# Designing a minibinder for a Thermofilaceae CBS domain protein

The binder covers a mostly helical surface of a CBS domain-containing protein from Thermofilaceae: a hydrophobic patch bordered by charged residues, many of them arginines.

Target: MNVKSLTSREPIVVEIGTPLRVAAQIMVKEKIGFLPIVSPSDHRRVLGVISERDFVRAFAQHRGLDDLNVEDVGTMEGLVKIREDEEVSKAAQLMLEHNVRHLIVVDKNDKLVGVVSLRDIVKIEEILEHRSKS

Starting binder: SEEELEEELDEVLEEVYEILEEYSEDPEEAEKLYEELRDASYAFFKETGVSNPRAVVIRAIMRMAYPREAEEEEEQ

Modelled complex:
């Protein structure tokens, strides 16, 4: 099974320069723990990522989150990516190896096509296991 | 299931503790912050039946990141 089959179309993203508070509001409203940080000129160009771990770290260091943007807090280097045509098992392996719960999914041109989470992998594996037993 | 979501919340909170311990300069402050985040996170989890534990933690951080109202003024 390819990673593409787990990827929701049109992932929710934030542009570099977005206030941290705004990103947090989006994540709470949409019930997600992870956002790609993208270029304003091309939303398929991923510049970084931000997750709940980044918020915790920022809160521990800064005491307040005012005046911070997503790029001040997010992970802007060493992004963990996977090609959309890779197997789901490879996505799980990368998550384990890099201690991350989400991956950026890209096409052959390194352009954003989606996000995959460990939760997505667990859910689909449970569904497939039940169907194969019937 | 709700059990699996609660278990994931526990795992997320373990990560929260590790991060607070690593990045806070004062171990007592780190423990205090962790307890507040944990308690707020569980309260939100129980209240909403949340489908994403990581968003619950972000909500708890937002609640704590705002200065308290004037009625919570410093001690004399």
């Amino acid at each position: 099974m390819n990673v593409k089959s787990l990827t929701s179309r049109e992932p929710i993203v934030v542009e570099i320069g977005t206030p941290l508070r705004v990103a947090a509001q989006i994540m709470v409203k949409e019930k997600i723990g992870f956002l790609p940080i993208v270029s304003p000129s091309d939303h398929r160009r991923v510049l970084g990522v931000i997750s709940e771990r980044d918020f915790v770290r920022a809160f521990a260091q800064h005491r307040g989150l005012d005046d911070l943007n997503v790029e001040d807090v997010g992970t802007m280097e060493g992004l963990v990516k996977i090609r959309e045509d890779e197997e789901v098992s490879k996505a799980a392996q990368l998550m384990l190896e890099h201690n991350v719960r989400h991956l950026i999914v890209v096409d052959k041109n390194d352009k954003l096509v989606g996000v995959v989470s460990l939760r997505d992998i667990v859910k689909i594996e449970e569904i497939l296991e039940h169907r194969s037993k019937s | 299931s709700e059990e699996e979501l609660e278990e994931e919340l526990d795992e997320v909170l373990e990560e929260v503790y590790e991060i607070l311990e690593e990045y806070s300069e004062d171990p007592e402050e780190a423990e205090k912050l962790y307890e507040e985040l944990r308690d707020a996170s569980y309260a939100f989890f129980k209240e909403t039946g949340v489908s994403n534990p990581r968003a619950v933690v972000i909500r708890a951080i937002m609640r704590m990141a705002y200065p308290r109202e004037a009625e919570e003024e410093e001690e004399q």

Helices 1 and 3 of the 76-residue binder supply most of the starting contacts. All structures and effects here are computed predictions, with no experiment to confirm them. Each mutant is built on and compared with the incumbent, the best design so far.

## I19E/R59Y/A65I

I19E/R59Y/A65I is predicted to bind much more weakly and is dropped. On helix 1, I19 lies against target R53, V56 and R57; glutamate keeps only R53, forming a salt bridge, and sits near the like-charged target E52. The helix 3 swaps retain their partners, making I19E the likeliest cause, though it is not isolated.

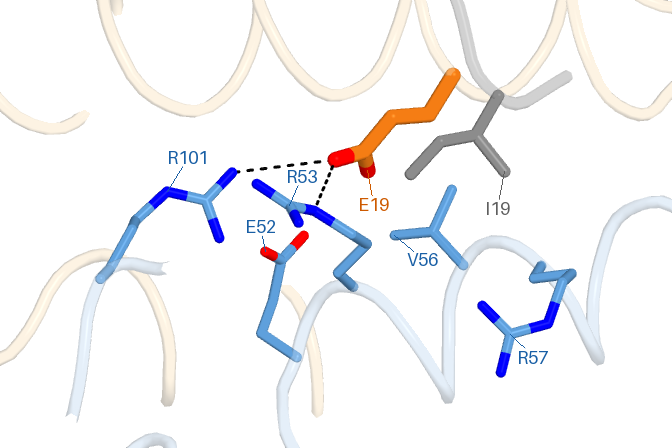
I19E is shown with the old side chain gray, the new one orange, and target E52, R53, V56, R57 and R101 blue. Only one of the repeated predictions is pictured each time, with dashes for its possible hydrogen bonds; the discussion ignores those that don't recur across predictions.

## Y23D

Y23D gives much weaker predicted binding. The helix 1 tyrosine rests on target R57 and Q61, whereas aspartate hardly reaches R57. A complementary charge on so short a side chain apparently cannot replace the ring's packing.

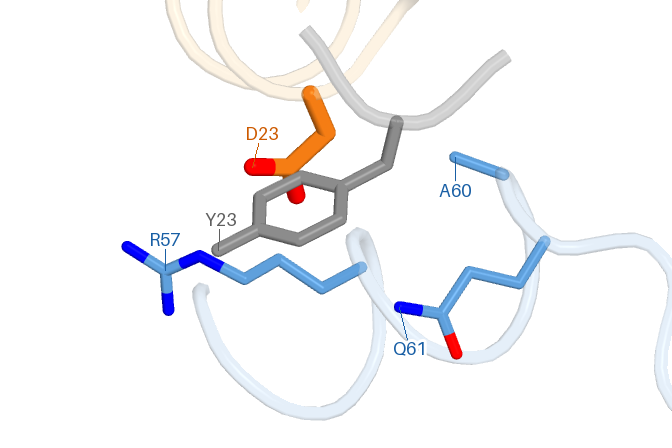
Y23D is shown beside target R57, A60 and Q61.

## Y66F

With Y66F, the design is predicted to bind more weakly. This loop residue extends its contacts from target R21 to L20, F55, L65 and D66. Meanwhile, binder E8 and E15 lose salt bridges to target R119 and R53, respectively, which may outweigh the added packing.

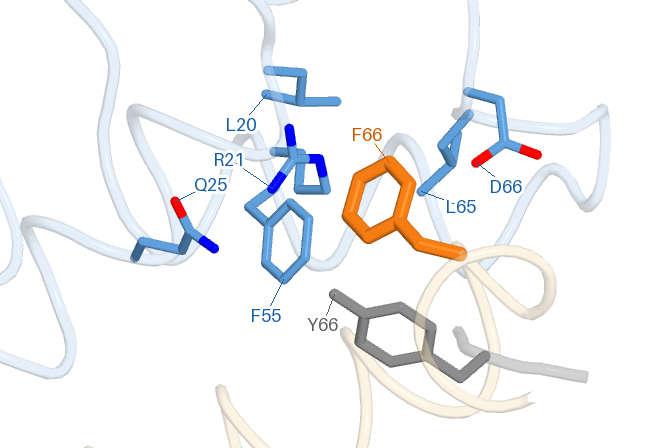
Y66F appears among target L20, R21, F55, L65 and D66.

## E15R/I19L/L20Y

E15R/I19L/L20Y is predicted to bind far more weakly, and no reliable bound arrangement emerges. Originally, E15 pairs with target R53 and R101, while binder I19 and L20 both touch target V56. Repulsion from the new arginine or crowding along helix 1 could be responsible.

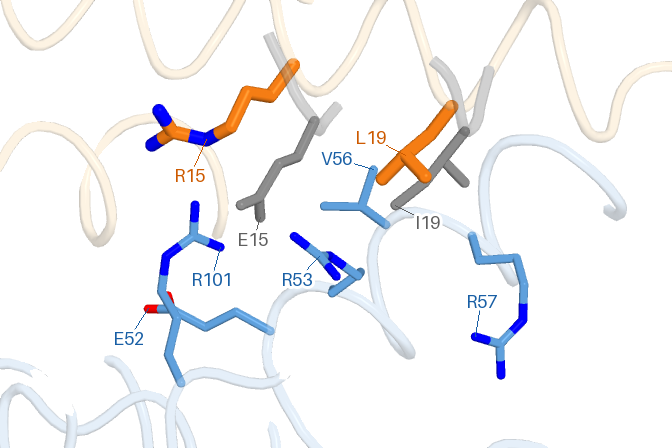
I19L and E15R are shown with target E52, R53, V56, R57 and R101.

## P53Y

Predicted binding is much weaker with P53Y, so the starting design remains the incumbent. Proline only grazes target R119, and tyrosine finds no lasting partner. These contacts explain little; proline may help shape the start of helix 3.

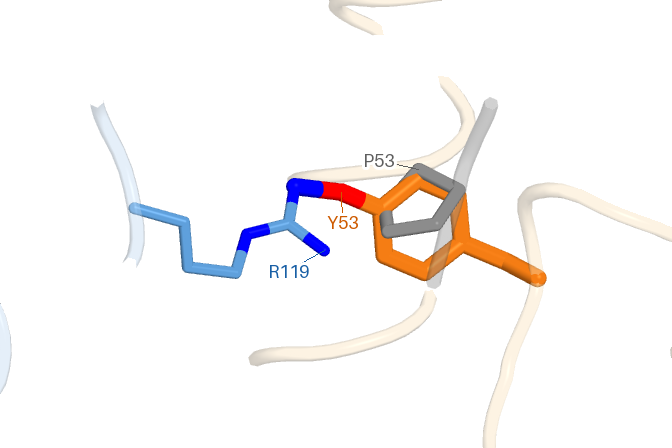
P53Y is shown with target R119.

## R54E/I61V/M64N/Y66F

R54E/I61V/M64N/Y66F is predicted to bind more tightly and becomes the incumbent. On helix 3, R54 pairs with target E52 but lies near target R53 and R101. Glutamate reverses the arrangement, bridging to R101 while sitting near E52, which may better suit this arginine-rich edge.

The smaller V61 keeps target F59 but loses F55 and V56, N64 retains target F59, and F66 adds target L20, L65 and D66. Since Y66F alone is unfavorable, the gain presumably depends on the other swaps, individually or in combination.

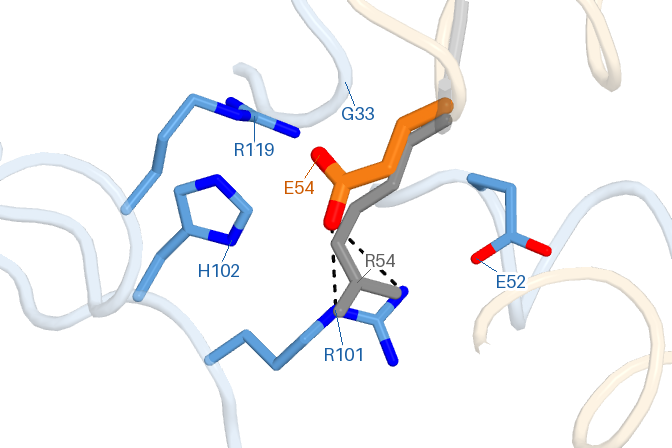
R54E appears with target G33, E52, R101, H102 and R119.

## I19Y/L37W/E54T/I58N

The I19Y/L37W/E54T/I58N mutant is predicted to bind much more weakly and cannot be placed with confidence. In the incumbent, I58 nestles among target A24, M27, V28, E52 and F55, a mostly nonpolar setting that probably disfavors asparagine. E54T also removes the charge that pairs with target R101, while bulky rings replace I19 and L37, which touch target V56 and F59, respectively. Any of these could contribute.

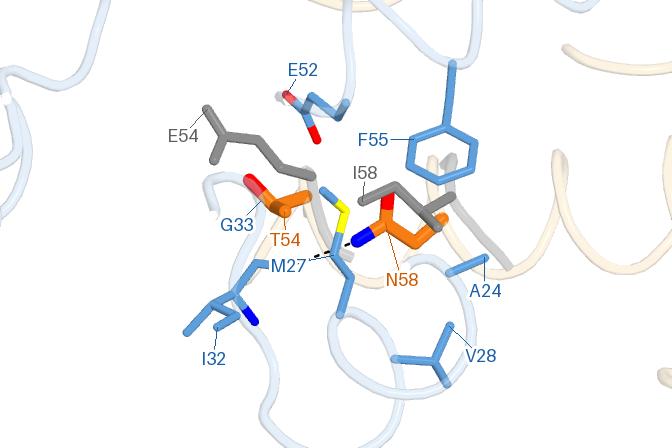
I58N and E54T are shown with target A24, M27, V28, E52 and F55.

## L33Q

L33Q leaves predicted binding about the same and is not kept. On helix 2, glutamine preserves leucine's contact with target F59 and adds a hydrogen bond to target H62. Losses elsewhere, including the salt bridge from binder E29 to target R63, may offset that bond.

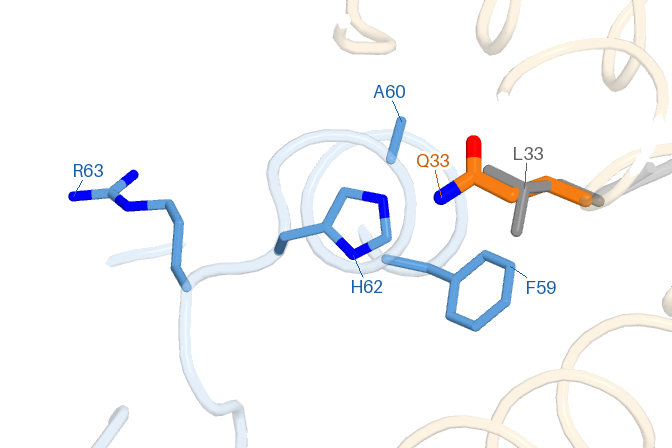
L33Q is shown beside target F59, A60, H62 and R63.

## L33Q/F44Y/S51D

Together, L33Q/F44Y/S51D give tighter predicted binding, and all three swaps carry forward. Q33 still lies against target F59 and now hydrogen-bonds to its backbone. Y44 on helix 2 just reaches target V28, while the loop swap S51D loses a glancing contact with target K31. L33Q alone is neutral, so its companions seem to matter, although their sparse contacts do not show how.

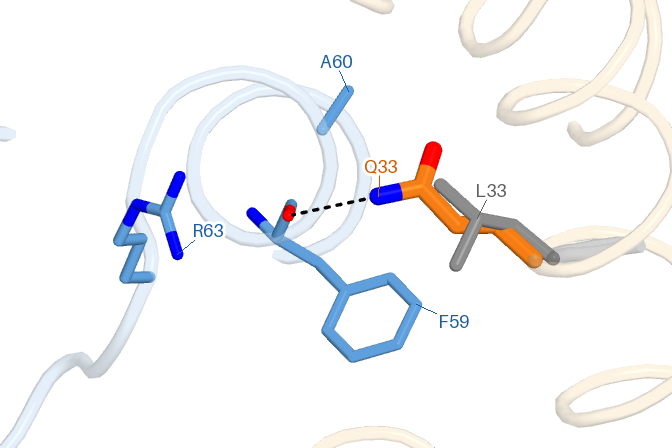
L33Q appears with target F59, A60 and R63.

## L37I

L37I is predicted to bind more weakly. Both helix 2 side chains touch target F59, but binder I58 and V61 lose contact with target F55. Branching closer to the backbone may disturb the packing of neighboring helix 3.

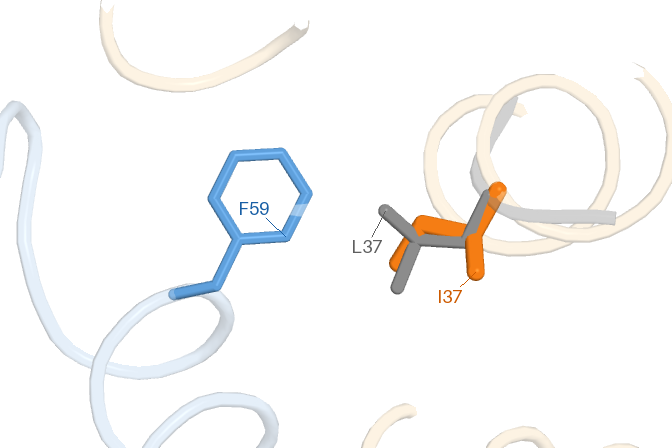
L37I is shown beside target F59.

## V50D

With V50D, predicted binding is essentially unchanged, and the incumbent stays. Neither side chain holds a steady target contact from this loop. Neighboring D51 gains a salt bridge to target K31, without evident benefit.

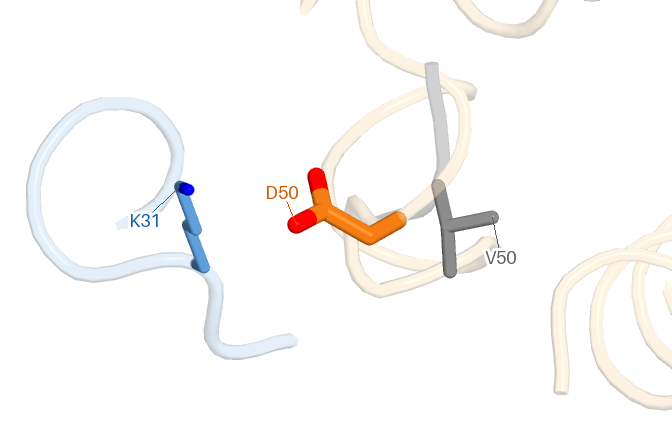
V50D is shown with target K31.

## S24A/E36Q/I58V

S24A/E36Q/I58V is predicted to bind about as tightly as the incumbent and is set aside. Binder positions 24 and 36 only skim the target before and after. V58 keeps target A24, M27 and E52 but gives up V28, G33 and F55. New contacts from binder A55 and V61 to target I32 and V56 may compensate.

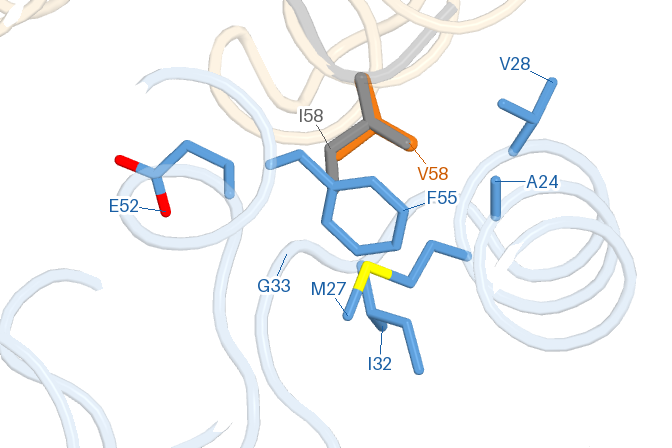
I58V appears among target A24, M27, V28, I32, G33, E52 and F55.

## E36Q

E36Q alone makes no appreciable difference to predicted binding and is not retained. Either side chain merely brushes target F59, suggesting that this helix 2 charge matters little.

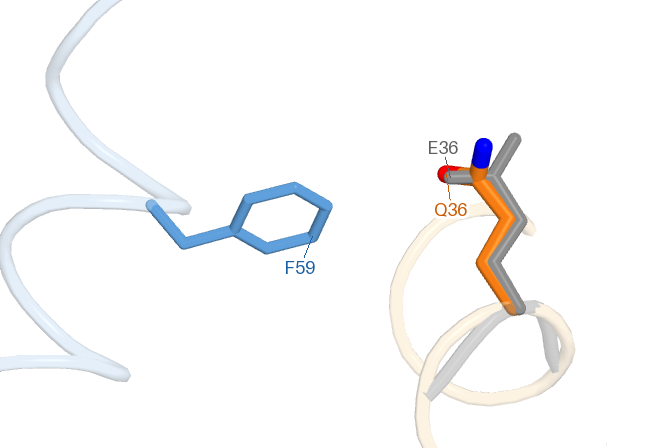
E36Q is shown beside target F59.

## Y23E/S24A/N64H/R68E

Y23E/S24A/N64H/R68E is predicted to bind more weakly. E23 stays against target R57, adding a salt bridge there and a hydrogen bond to target Q61. H64 keeps target F59, and A24 loses a faint contact with target A60. R68E on helix 4 breaks a salt bridge to target D66, and binder Q33 loses its hydrogen bond. These losses may outweigh the new polar contacts.

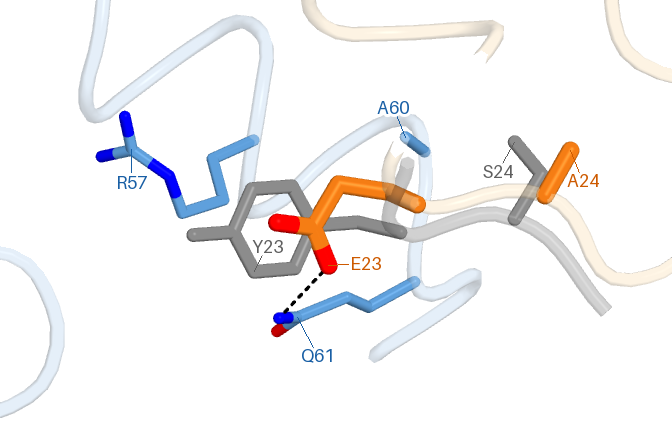
Y23E and S24A are shown with target R57, A60 and Q61.

## E15Q/E36D/V57E

Predicted binding is far weaker for E15Q/E36D/V57E, whose placement on the target is uncertain. E15Q removes the charge that pairs with target R53 and R101, and V57E puts an acid where valine meets target E52. Both seem likelier causes than the peripheral E36D.

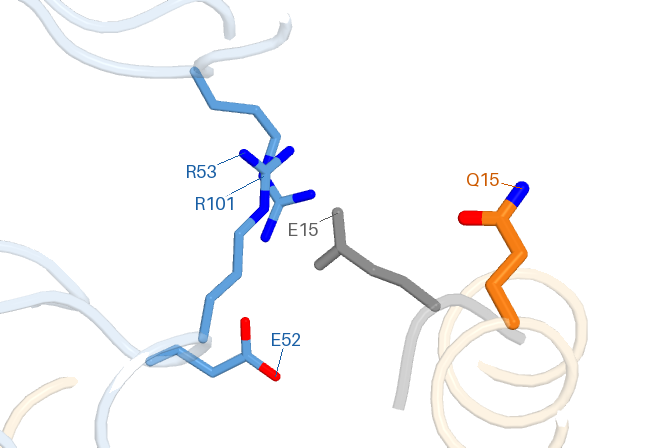
E15Q, laid onto the earlier design's pose, is shown with target E52, R53 and R101.

## Y23F/N52Q/V57N/I58Y

Y23F/N52Q/V57N/I58Y is predicted to bind much more weakly. F23 preserves tyrosine's contacts, but Q52 loses the loop's hydrogen bond to the backbone of target K31, and N57 loses target E52. Y58 leaves most of isoleucine's pocket and touches only target E52 and V56. The ring may be too large, though the other losses could matter as much.

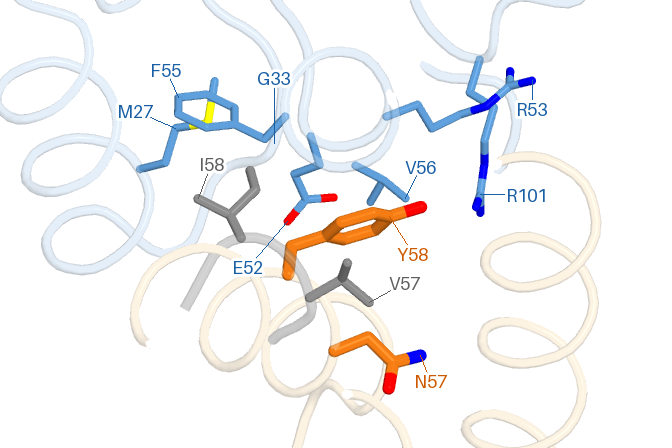
I58Y and V57N appear with target M27, G33, E52, F55 and V56.

## R59F

R59F is predicted to bind more tightly and becomes the incumbent. Both arginine and phenylalanine on helix 3 rest against target V28, so the contacts alone do not explain the gain. A nonpolar ring plausibly suits valine better. If so, the similar R59Y may have been masked by its companion swaps.

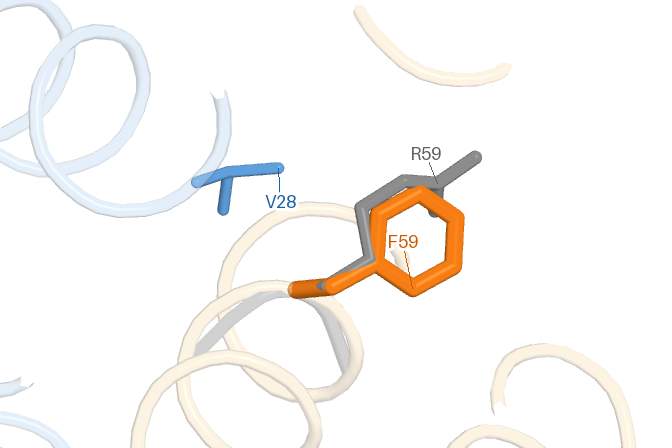
R59F is shown beside target V28.

## L20M/V50W/E54K

With L20M/V50W/E54K, the design is predicted to bind far more weakly and is dropped. K54 loses glutamate's salt bridge to target R101 and hydrogen bond to target H102. M20 trades target V56 for target F59, and W50 loses the contact valine now makes with target K31. The charge reversal is a plausible cause but is not tested alone.

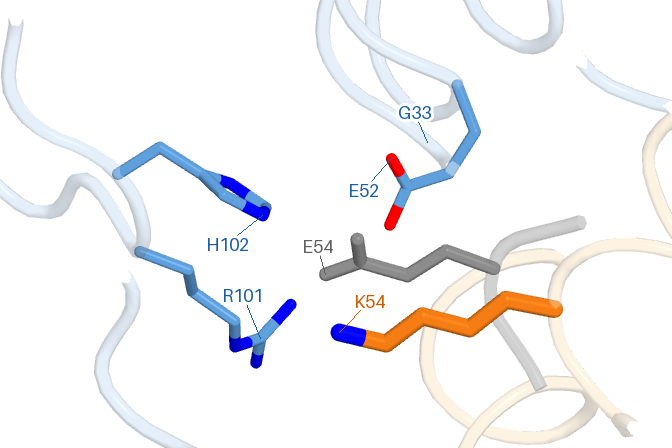
E54K appears with target G33, E52, R101 and H102.

## Final design: L33Q/F44Y/S51D/R54E/R59F/I61V/M64N/Y66F

The best design is the incumbent after R59F. It is predicted to bind much more tightly than the start, with a confidently modelled interface.

Final binder: SEEELEEELDEVLEEVYEILEEYSEDPEEAEKQYEELRDASYAYFKETGVDNPEAVVIFAVMRNAFPREAEEEEEQ

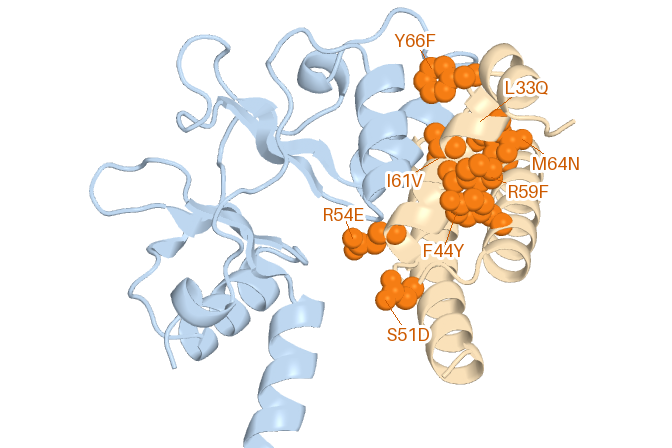
The final complex shows the target in pale blue, the binder in pale orange, and side chains that differ from the start as orange spheres.

## What this target wants

The predictions favor nonpolar coverage of the central patch. Binder V16, I19 and L20 cover target V56, while binder L37, V61 and A65 meet target F59. Binder position 58 accepts isoleucine or valine against target A24 and M27. Phenylalanine at binder position 59, against target V28, is the only gain traced to a single swap.

Around the rim, the favored designs place acids at binder positions 15 and 54 near target R53 and R101, and keep binder N52 bonded to the backbone of target K31, though this evidence comes from combined swaps. Single swaps support keeping binder Y23 against target R57 and Q61, and P53 at the start of helix 3.

The predictions argue against Y23D, P53Y, L37I and Y66F on its own. Less directly, they disfavor positive charge at binder positions 15 and 54, acids at 19 and 57 beside target E52, and asparagine or tyrosine at 58.